# Side-chain recognition between a minibinder and a carboxymuconolactone decarboxylase-like protein

The target is a protein from Desulfovibrionaceae that contains a carboxymuconolactone decarboxylase-like domain. Its binding site is mostly helical, with nonpolar and aromatic patches alongside charged residues and loops.

Target sequence, possibly a single domain of the protein: MFLIDYITPEKAEGKIKEIYSMIPTGRPVPEPMQLYSASPRYLEKQMEILQTIMKDGEYEPELLAAMRYIGSINTCFGYCATYNKDILGSMGLSEEEIDALITDPYQAFEAKEASLLALISKAMTKPESVCSADINTAREHGWTDSQIFESTAYAAQMATLGIVVGAFSK

Starting minibinder, 74 residues: MSPEEPSRAKAVIAFLHFLALLDLSARLERLEEAGVDSLEPSESRRRSRPMNTKADLDALMDRQDAIFARWMAR

The two are predicted to dock like this:
């Protein structure tokens, strides 16, 4: 499975066992989650970050899925983007709305969410093009600087996933 | 093309599936912690399928499980 040693679900103890228990009953622990357990402290901190982003209610599921889609466009094995499109479609977005997410997220989302996605889209495709106007537009819609950073970093994690799975898969 | 590339694809897809389910599970936890039968929808969310009740979230999880199964069958 992977070139480096990792913690299988059968061997998991303590905090790693708790993390693997987050997987709903009847579903396997995803292989990349097991890869991340090669560094238990990294997996622990990564899951804490995900829980923070997901639990406060500021990022609704379709917004999080849009962030992953935008983050996967130019990284993460091409098929990540297509899979994330399927997830967005399951949430009721049309193909036209999904296809417009990179260039004009206002077609798919209301102004608050779209302002953040527009910034993220620029960051993922041409990060040097992000300017004060983009930041101020998101701020005017009520996004904090912490939320702007963490959502951008969250979308960028699709690149991390693609790289480490690519590098360490047998 | 390496024989390992379909395996890498399926591994990544499994993780993306988990992240999508985790999003819905977190929203379900908000519903349960609030002690309500329905979360308030955004006034401007007419373009999304409802995610306001347990039944809504269960149906969406079932749809996403079906998507995942189709990808794994490839």
């Amino acid at each position: 499975m992977f070139l480096i040693d990792y913690i299988t679900p059968e061997k998991a103890e303590g905090k790693i066992k708790e993390i693997y228990s987050m997987i709903p009953t009847g579903r396997p622990v995803p292989e990349p989650m097991q890869l991340y357990s090669a560094s238990p402290r990294y997996l622990e901190k990564q899951m804490e970050i995900l829980q923070t982003i997901m639990k406060d209610g500021e990022y609704e599921p379709e917004l999080l899925a849009a962030m992953r889609y935008i983050g996967s466009i130019n990284t993460c094995f091409g098929y990540c983007a297509t899979y994330n499109k399927d997830i967005l479609g399951s949430m009721g977005l049309s193909e036209e709305e999904i296809d417009a997410l990179i260039t004009d997220p206002y077609q798919a989302f209301e102004a608050k969410e779209a302002s953040l996605l527009a910034l993220i889209s620029k960051a993922m495709t041409k990060p040097e093009s992000v300017c004060s106007a983009d930041i101020n537009t998101a701020r005017e819609h009520g996004w904090t600087d912490s939320q702007i950073f963490e959502s951008t970093a969250y979308a960028a994690q699709m690149a991390t996933l693609g790289i480490v799975v690519g590098a360490f898969s047998k | 093309m390496s024989p390992e590339e379909p395996s890498r694809a399926k591994a990544v897809i499994a993780f993306l599936h988990f992240l999508a389910l985790l999003d819905l599970s977190a929203r379900l936890e908000r519903l349960e912690e609030a002690g309500v039968d329905s979360l308030e929808p955004s006034e401007s969310r007419r373009r999304s399928r409802p995610m306001n009740t347990k039944a809504d979230l269960d149906a969406l999880m079932d749809r996403q499980d079906a998507i995942f199964a189709r990808w794994m069958a490839r």

The binder's first helix supplies most of the interface, setting V12, F15, L16, F18 and L19 against target residues that include P32, M33, L50, C80, M158 and L161. A binder loop then passes target E62 and M91, and the second helix lies along target Y79 to M91.

All structures and all gains or losses in binding are computed, and none has been checked by experiment. Each mutant is made from the best design so far, and its substitutions carry forward only if it ranks higher.

## E4D/L19F/S44G

Binder L19, in the first helix, rests against target L50 and R68. Binder E4 has no lasting contact, and loop residue S44 grazes target E110.

The mutant ranks lower than the starting design. F19 keeps the leucine's partners and adds target M158, while D4 and G44 contribute little contact. Binder A11, V12 and F15 lose or exchange partners, so the ring may disturb the seating of the helix, although its effect is not isolated.

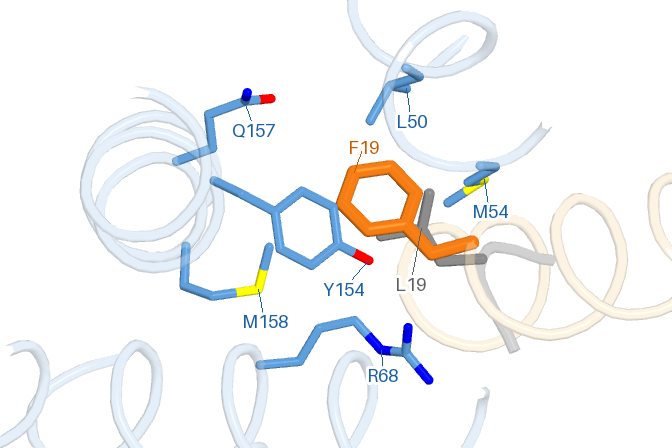
L19F among target L50, R68 and M158, with the old side chain in gray, the new in orange and target residues in blue. The close-ups each come from a single predicted structure, whose polar contacts are dashed; some don't hold up in repeat predictions, and the text doesn't count them.

## L24V/A26P/I67E

In the first helix, L24 meets target P61 and A26 meets target M54. In the second, I67 lies against target Y83 and D86.

Predicted affinity falls sharply. The shorter V24 loses its contact. P26 still reaches target M54, but proline lacks the amide hydrogen that a helix needs. E67 leaves target Y83 and puts a negative charge beside target D86. Any of these could contribute.

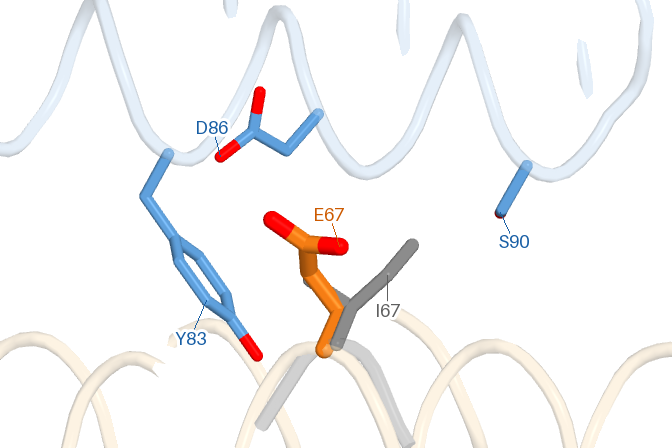
I67E beside target Y83, D86 and S90.

## R49V/L60S

Loop residue R49 hydrogen-bonds to the backbone of target S90 and M91 and touches target G92. L60, in the second helix, covers target S90 and M91.

The ranking is essentially unchanged. V49 retains the backbone bond and packing with target M91, whereas S60 has no steady partner. Neither original side chain appears essential.

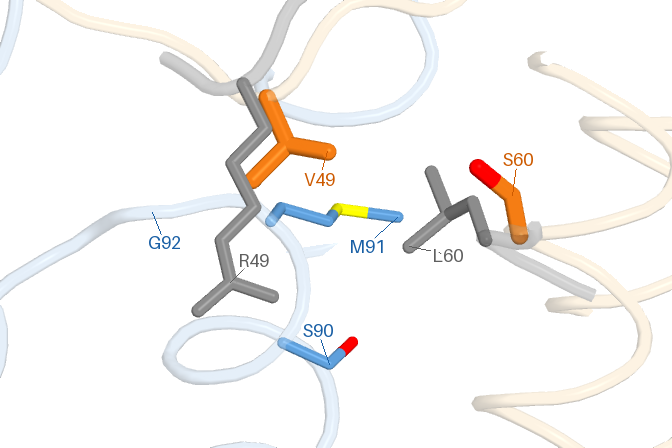
R49V/L60S near target S90, M91 and G92.

## L16W/R49Q

L16 sits mid-way along the first helix, among target C80, Y83 and M158. Binder R49 holds the target backbone at S90 and M91.

This mutant ranks lower. W16 adds target S72, T75, N84 and L161, but binder A20 and D23 lose contacts. Q49 keeps the same partners as the tolerated valine, so suspicion falls on the tryptophan, which may be too bulky for its pocket.

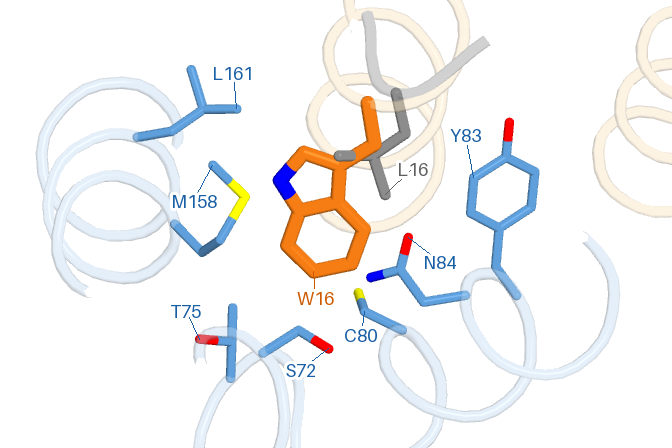
L16W surrounded by target S72, C80, Y83, N84, M158 and L161.

## A20Y/R27W/L60W

In the first helix, A20 touches target I87, while R27 forms a salt bridge with target E60 and leans on target P61. Binder L60 contacts target S90 and M91.

A large fall in predicted affinity follows. Y20 reaches target A65, R68 and Y83 and hydrogen-bonds to target N84, and W60 bonds to target S90. However, W27 cannot form the salt bridge, and binder D23 and L24 part from target P61. The added bulk may wedge the helix out of place.

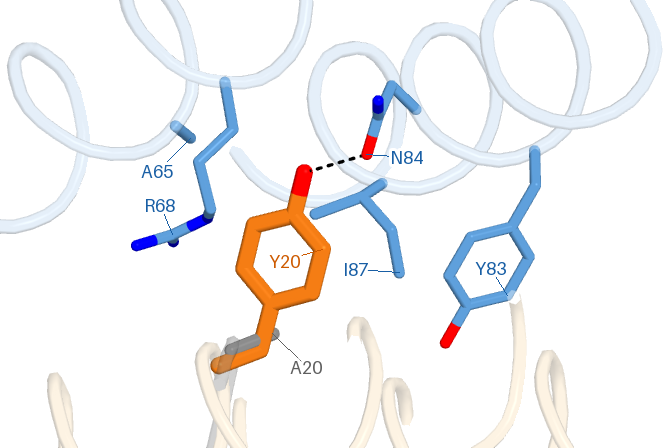
A20Y among target A65, R68, Y83, N84 and I87.

## D23L/R45Y

D23, in the first helix, pairs with target R68 and touches target P61 and L64. Loop residue R45 pairs with target E62.

Predicted affinity falls. L23 adds nonpolar contact with target M54, and Y45 only brushes target E62. Both salt bridges disappear, as does that between binder R30 and target E60. Lost charge pairing is a likely cause, though the substitutions cannot be judged separately.

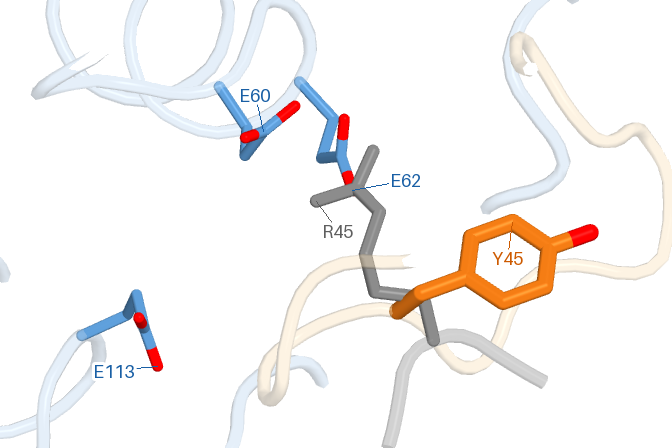
R45Y near target E60, E62 and E113.

## P6L/R46K

Neither P6, early in the binder's first helix, nor R46, in its loop, has a steady partner on the target.

The mutant ranks higher and becomes the best design so far. K46 hydrogen-bonds to the backbone of target Y106 and A108 and rests on target E110, while L6 remains free. Neighboring R45 now pairs with target E97, which suggests that the loop has settled differently. Removing proline may also steady the helix. Both substitutions carry forward.

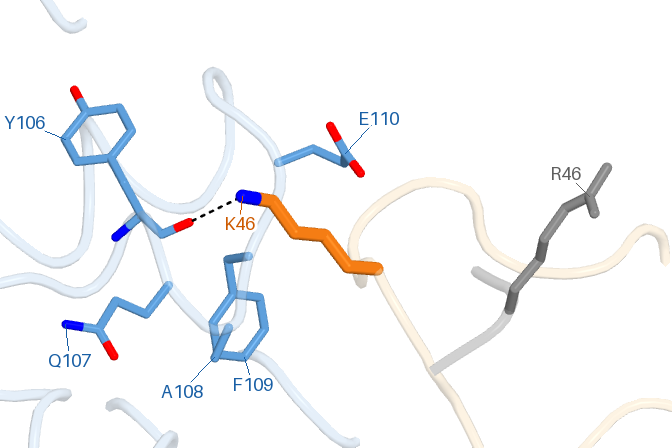
R46K beside target Y106 to E110, with the old binder laid onto the new pose.

## A11E/F15W

These positions lie a turn apart in the first helix. A11 touches target E31 and P32, and F15 contacts target P30, P32, M33 and L161.

The mutant ranks level with the P6L/R46K design. E11 turns to target F2 and V165 and hydrogen-bonds to target S169. W15 keeps the old partners except target P30, and binder H17 loses a hydrogen bond to target Y83. Gains and losses may cancel.

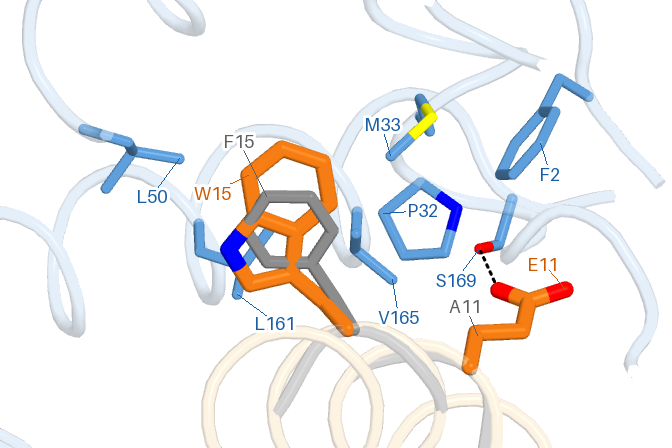
A11E/F15W with target F2, P32, M33, L161, V165 and S169.

## A14F/F18L/R49S

In the first helix, A14 touches target P30, and F18 lies among target I23, P30, M33 and M47. Binder R49 bonds to the backbone of target S90 and M91.

Predicted affinity holds steady. F14 spreads across target P28, V29 and P30, L18 gives up target M33 and M47, and S49 scarcely reaches target M91. One ring may compensate for the loss of the other.

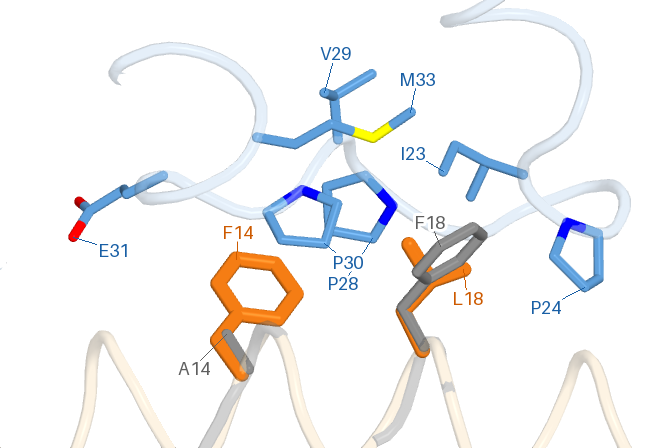
A14F/F18L against target I23, P28, V29, P30 and M33.

## E5L/R45L

E5, near the start of the first helix, touches target F77. Binder R45 contacts target E62, L93 and F109, pairs with target E97, and bonds to the backbone of target G92 and A108.

The ranking hardly moves. L5 stays on target F77, and L45 preserves the arginine's packing without its polar bonds. Those bonds seem dispensable in this arrangement of the loop.

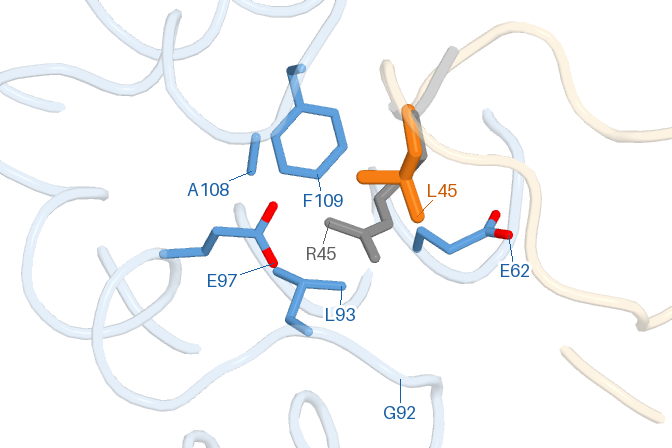
R45L among target E62, L93, E97, A108 and F109.

## I13F/R47K/I67Q

I13, in the first helix, rests on target Y79 and Y83, and loop residue R47 skims target G92. Binder I67 covers target Y83, D86 and I87.

This combination ranks lower. F13 keeps both tyrosines, but adjacent V12 loses target C76 and C80. K47 remains peripheral. Q67 bonds to the backbone of target D86 while leaving target Y83 and I87. As with I67E, a polar residue gives up hydrophobic contact, which may explain part of the fall.

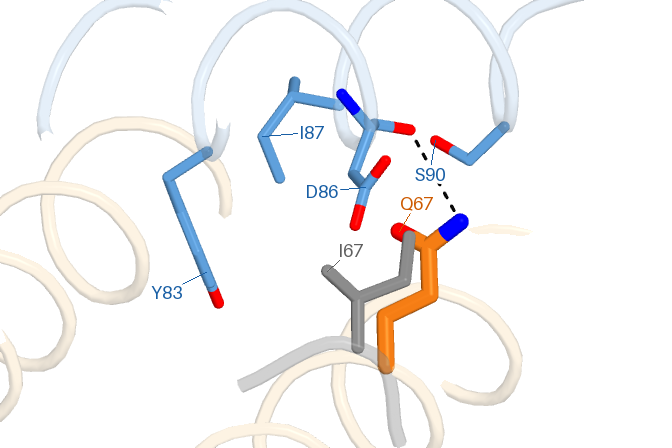
I67Q beside target Y83, D86, I87 and S90.

## R27Y/E29N/R30K

Late in the first helix, R27 and R30 both form salt bridges with target E60, and E29 forms one with target K55.

Predicted affinity falls. Y27 keeps only target P61, N29 has no lasting partner, and K30 grazes target G57. Binder R49 picks up salt bridges with target E60 and E62, but these apparently do not replace the lost cluster.

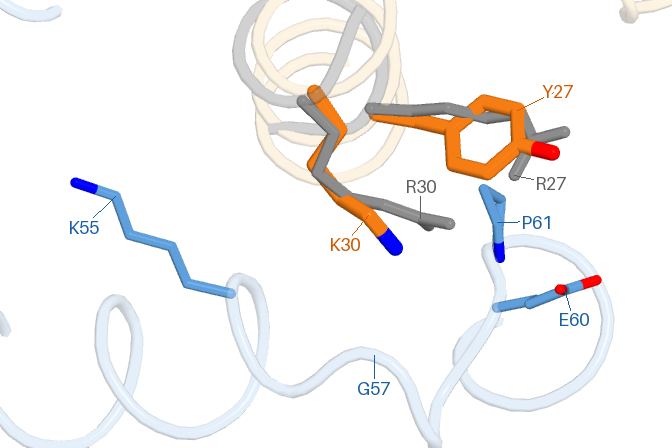
R27Y/R30K near target K55, G57, E60 and P61.

## R45A/S48D

In the binder loop, R45 has partners that include target E62, E97 and F109, while S48 hydrogen-bonds to target E62.

The mutant ranks about the same. A45 makes only glancing contacts and D48 has no steady one, but binder S42 now bonds to target E62. The loop seems able to redistribute its contacts. Tolerance of both leucine and alanine at position 45 points toward D23L in the earlier D23L/R45Y result, although the loop contacts differ there.

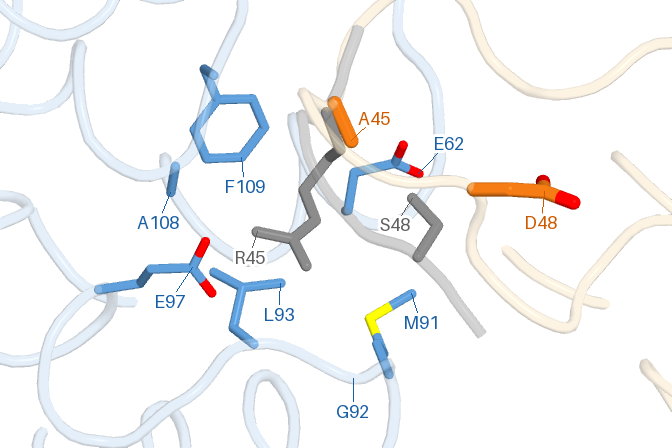
R45A/S48D with target E62, L93, E97, A108 and F109.

## L16Y/E43K/S44A

Binder L16 contacts target C80 and Y83. In the loop, E43 brushes target E110, and S44 shares a backbone hydrogen bond with that residue and touches target E113.

Predicted affinity rises, and all three substitutions enter the best design so far. Y16 adds target S72, N84, M158 and L161 and hydrogen-bonds to the backbone of target M158. Tyrosine may suit this pocket because it is narrower than tryptophan and carries a hydroxyl.

The loop could matter as well. K43 brings positive charge near target E60, E110 and E113, though contact is slight. A44 keeps the backbone bond and adds target E60 and F109.

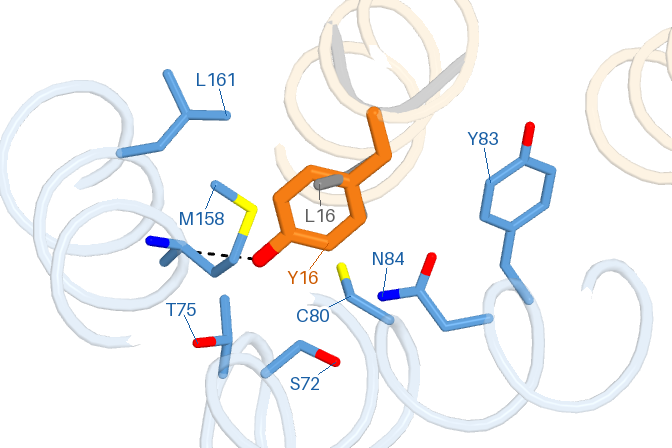
L16Y surrounded by target S72, C80, Y83, N84, M158 and L161.

## A26I/W71Y

A26, in the first helix, just reaches target M54. W71, in the second, lies on target Y79, T82 and Y83 and hydrogen-bonds to target D86.

Against the new best design, predicted affinity is little changed. I26 contacts target M54 and K55. Y71 keeps both tyrosine partners and bonds to target T82, Y83 and D86, so either polar aromatic residue seems to serve.

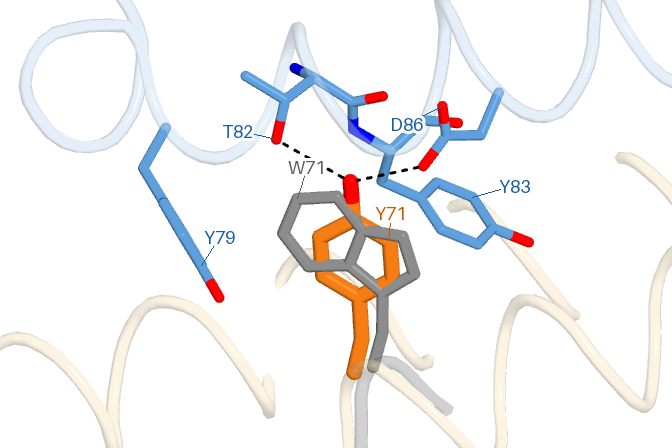
W71Y against target Y79, T82, Y83 and D86.

## F18W/A26I

Binder F18 sits among target I23, M33 and M47, and A26 lies at the edge of target M54.

The mutant ranks about level. W18 adds target M22 and P30, and I26 again meets target M54 and K55, while binder R27 loses its salt bridge with target E60. The contacts do not settle whether the extra packing is offset or simply adds little.

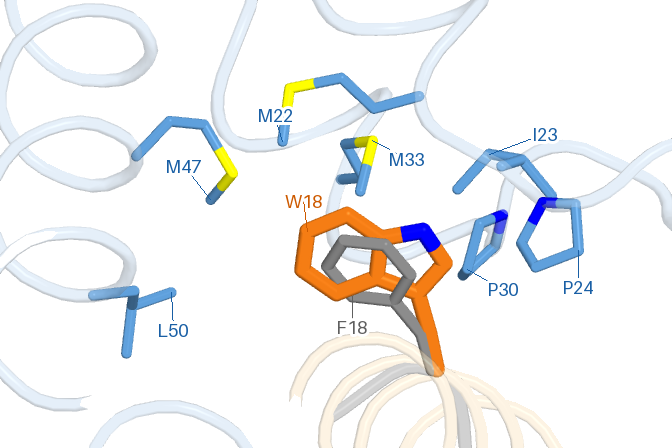
F18W among target M22, I23, P30, M33 and M47.

## The final design

The best design overall carries P6L/L16Y/E43K/S44A/R46K. It ranks higher than the start, and its interface is predicted with confidence.

Final sequence: MSPEELSRAKAVIAFYHFLALLDLSARLERLEEAGVDSLEPSKARKRSRPMNTKADLDALMDRQDAIFARWMAR

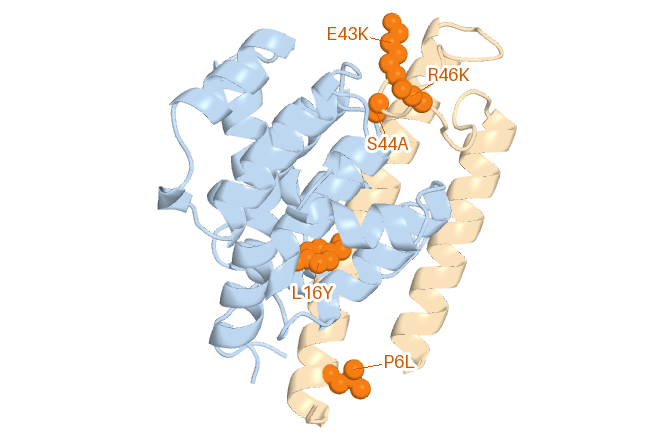
The final complex, with the target in pale blue, the binder in pale orange and side chains that differ from the start as orange spheres.

## What this target wants from a binder

The predictions favor a largely hydrophobic face on the first helix, carried by binder V12, I13, F15, Y16, F18 and L19. Because every mutant combines substitutions, preferences at single positions are inferences. Position 16 appears to suit tyrosine, which fills its pocket and bonds to the target backbone. Positions 15 and 18 accept tryptophan without evident gain. On the second helix, the models favor nonpolar I67 and a hydrogen-bonding aromatic residue at 71.

Beside this core, they favor complementary charge: an acid at binder position 23 facing target R68, and arginine at 27 or 30 near target E60. Individual bridges to that glutamate can lapse without a lower rank, but replacing binder R27, E29 and R30 together is disfavored. In the loop, the favored K43, A44 and K46 lie near target E110, the latter two anchored by hydrogen bonds involving backbone, whereas binder positions 45, 48 and 49 are more permissive.

The changes to avoid are those suspected in lower-ranking mutants: tryptophan at binder position 16, larger rings at 13, 19, 20 or 27, proline at 26, and a polar or acidic residue at 67. Added bulk seems to raise predicted affinity only where the rest of the helix can stay seated.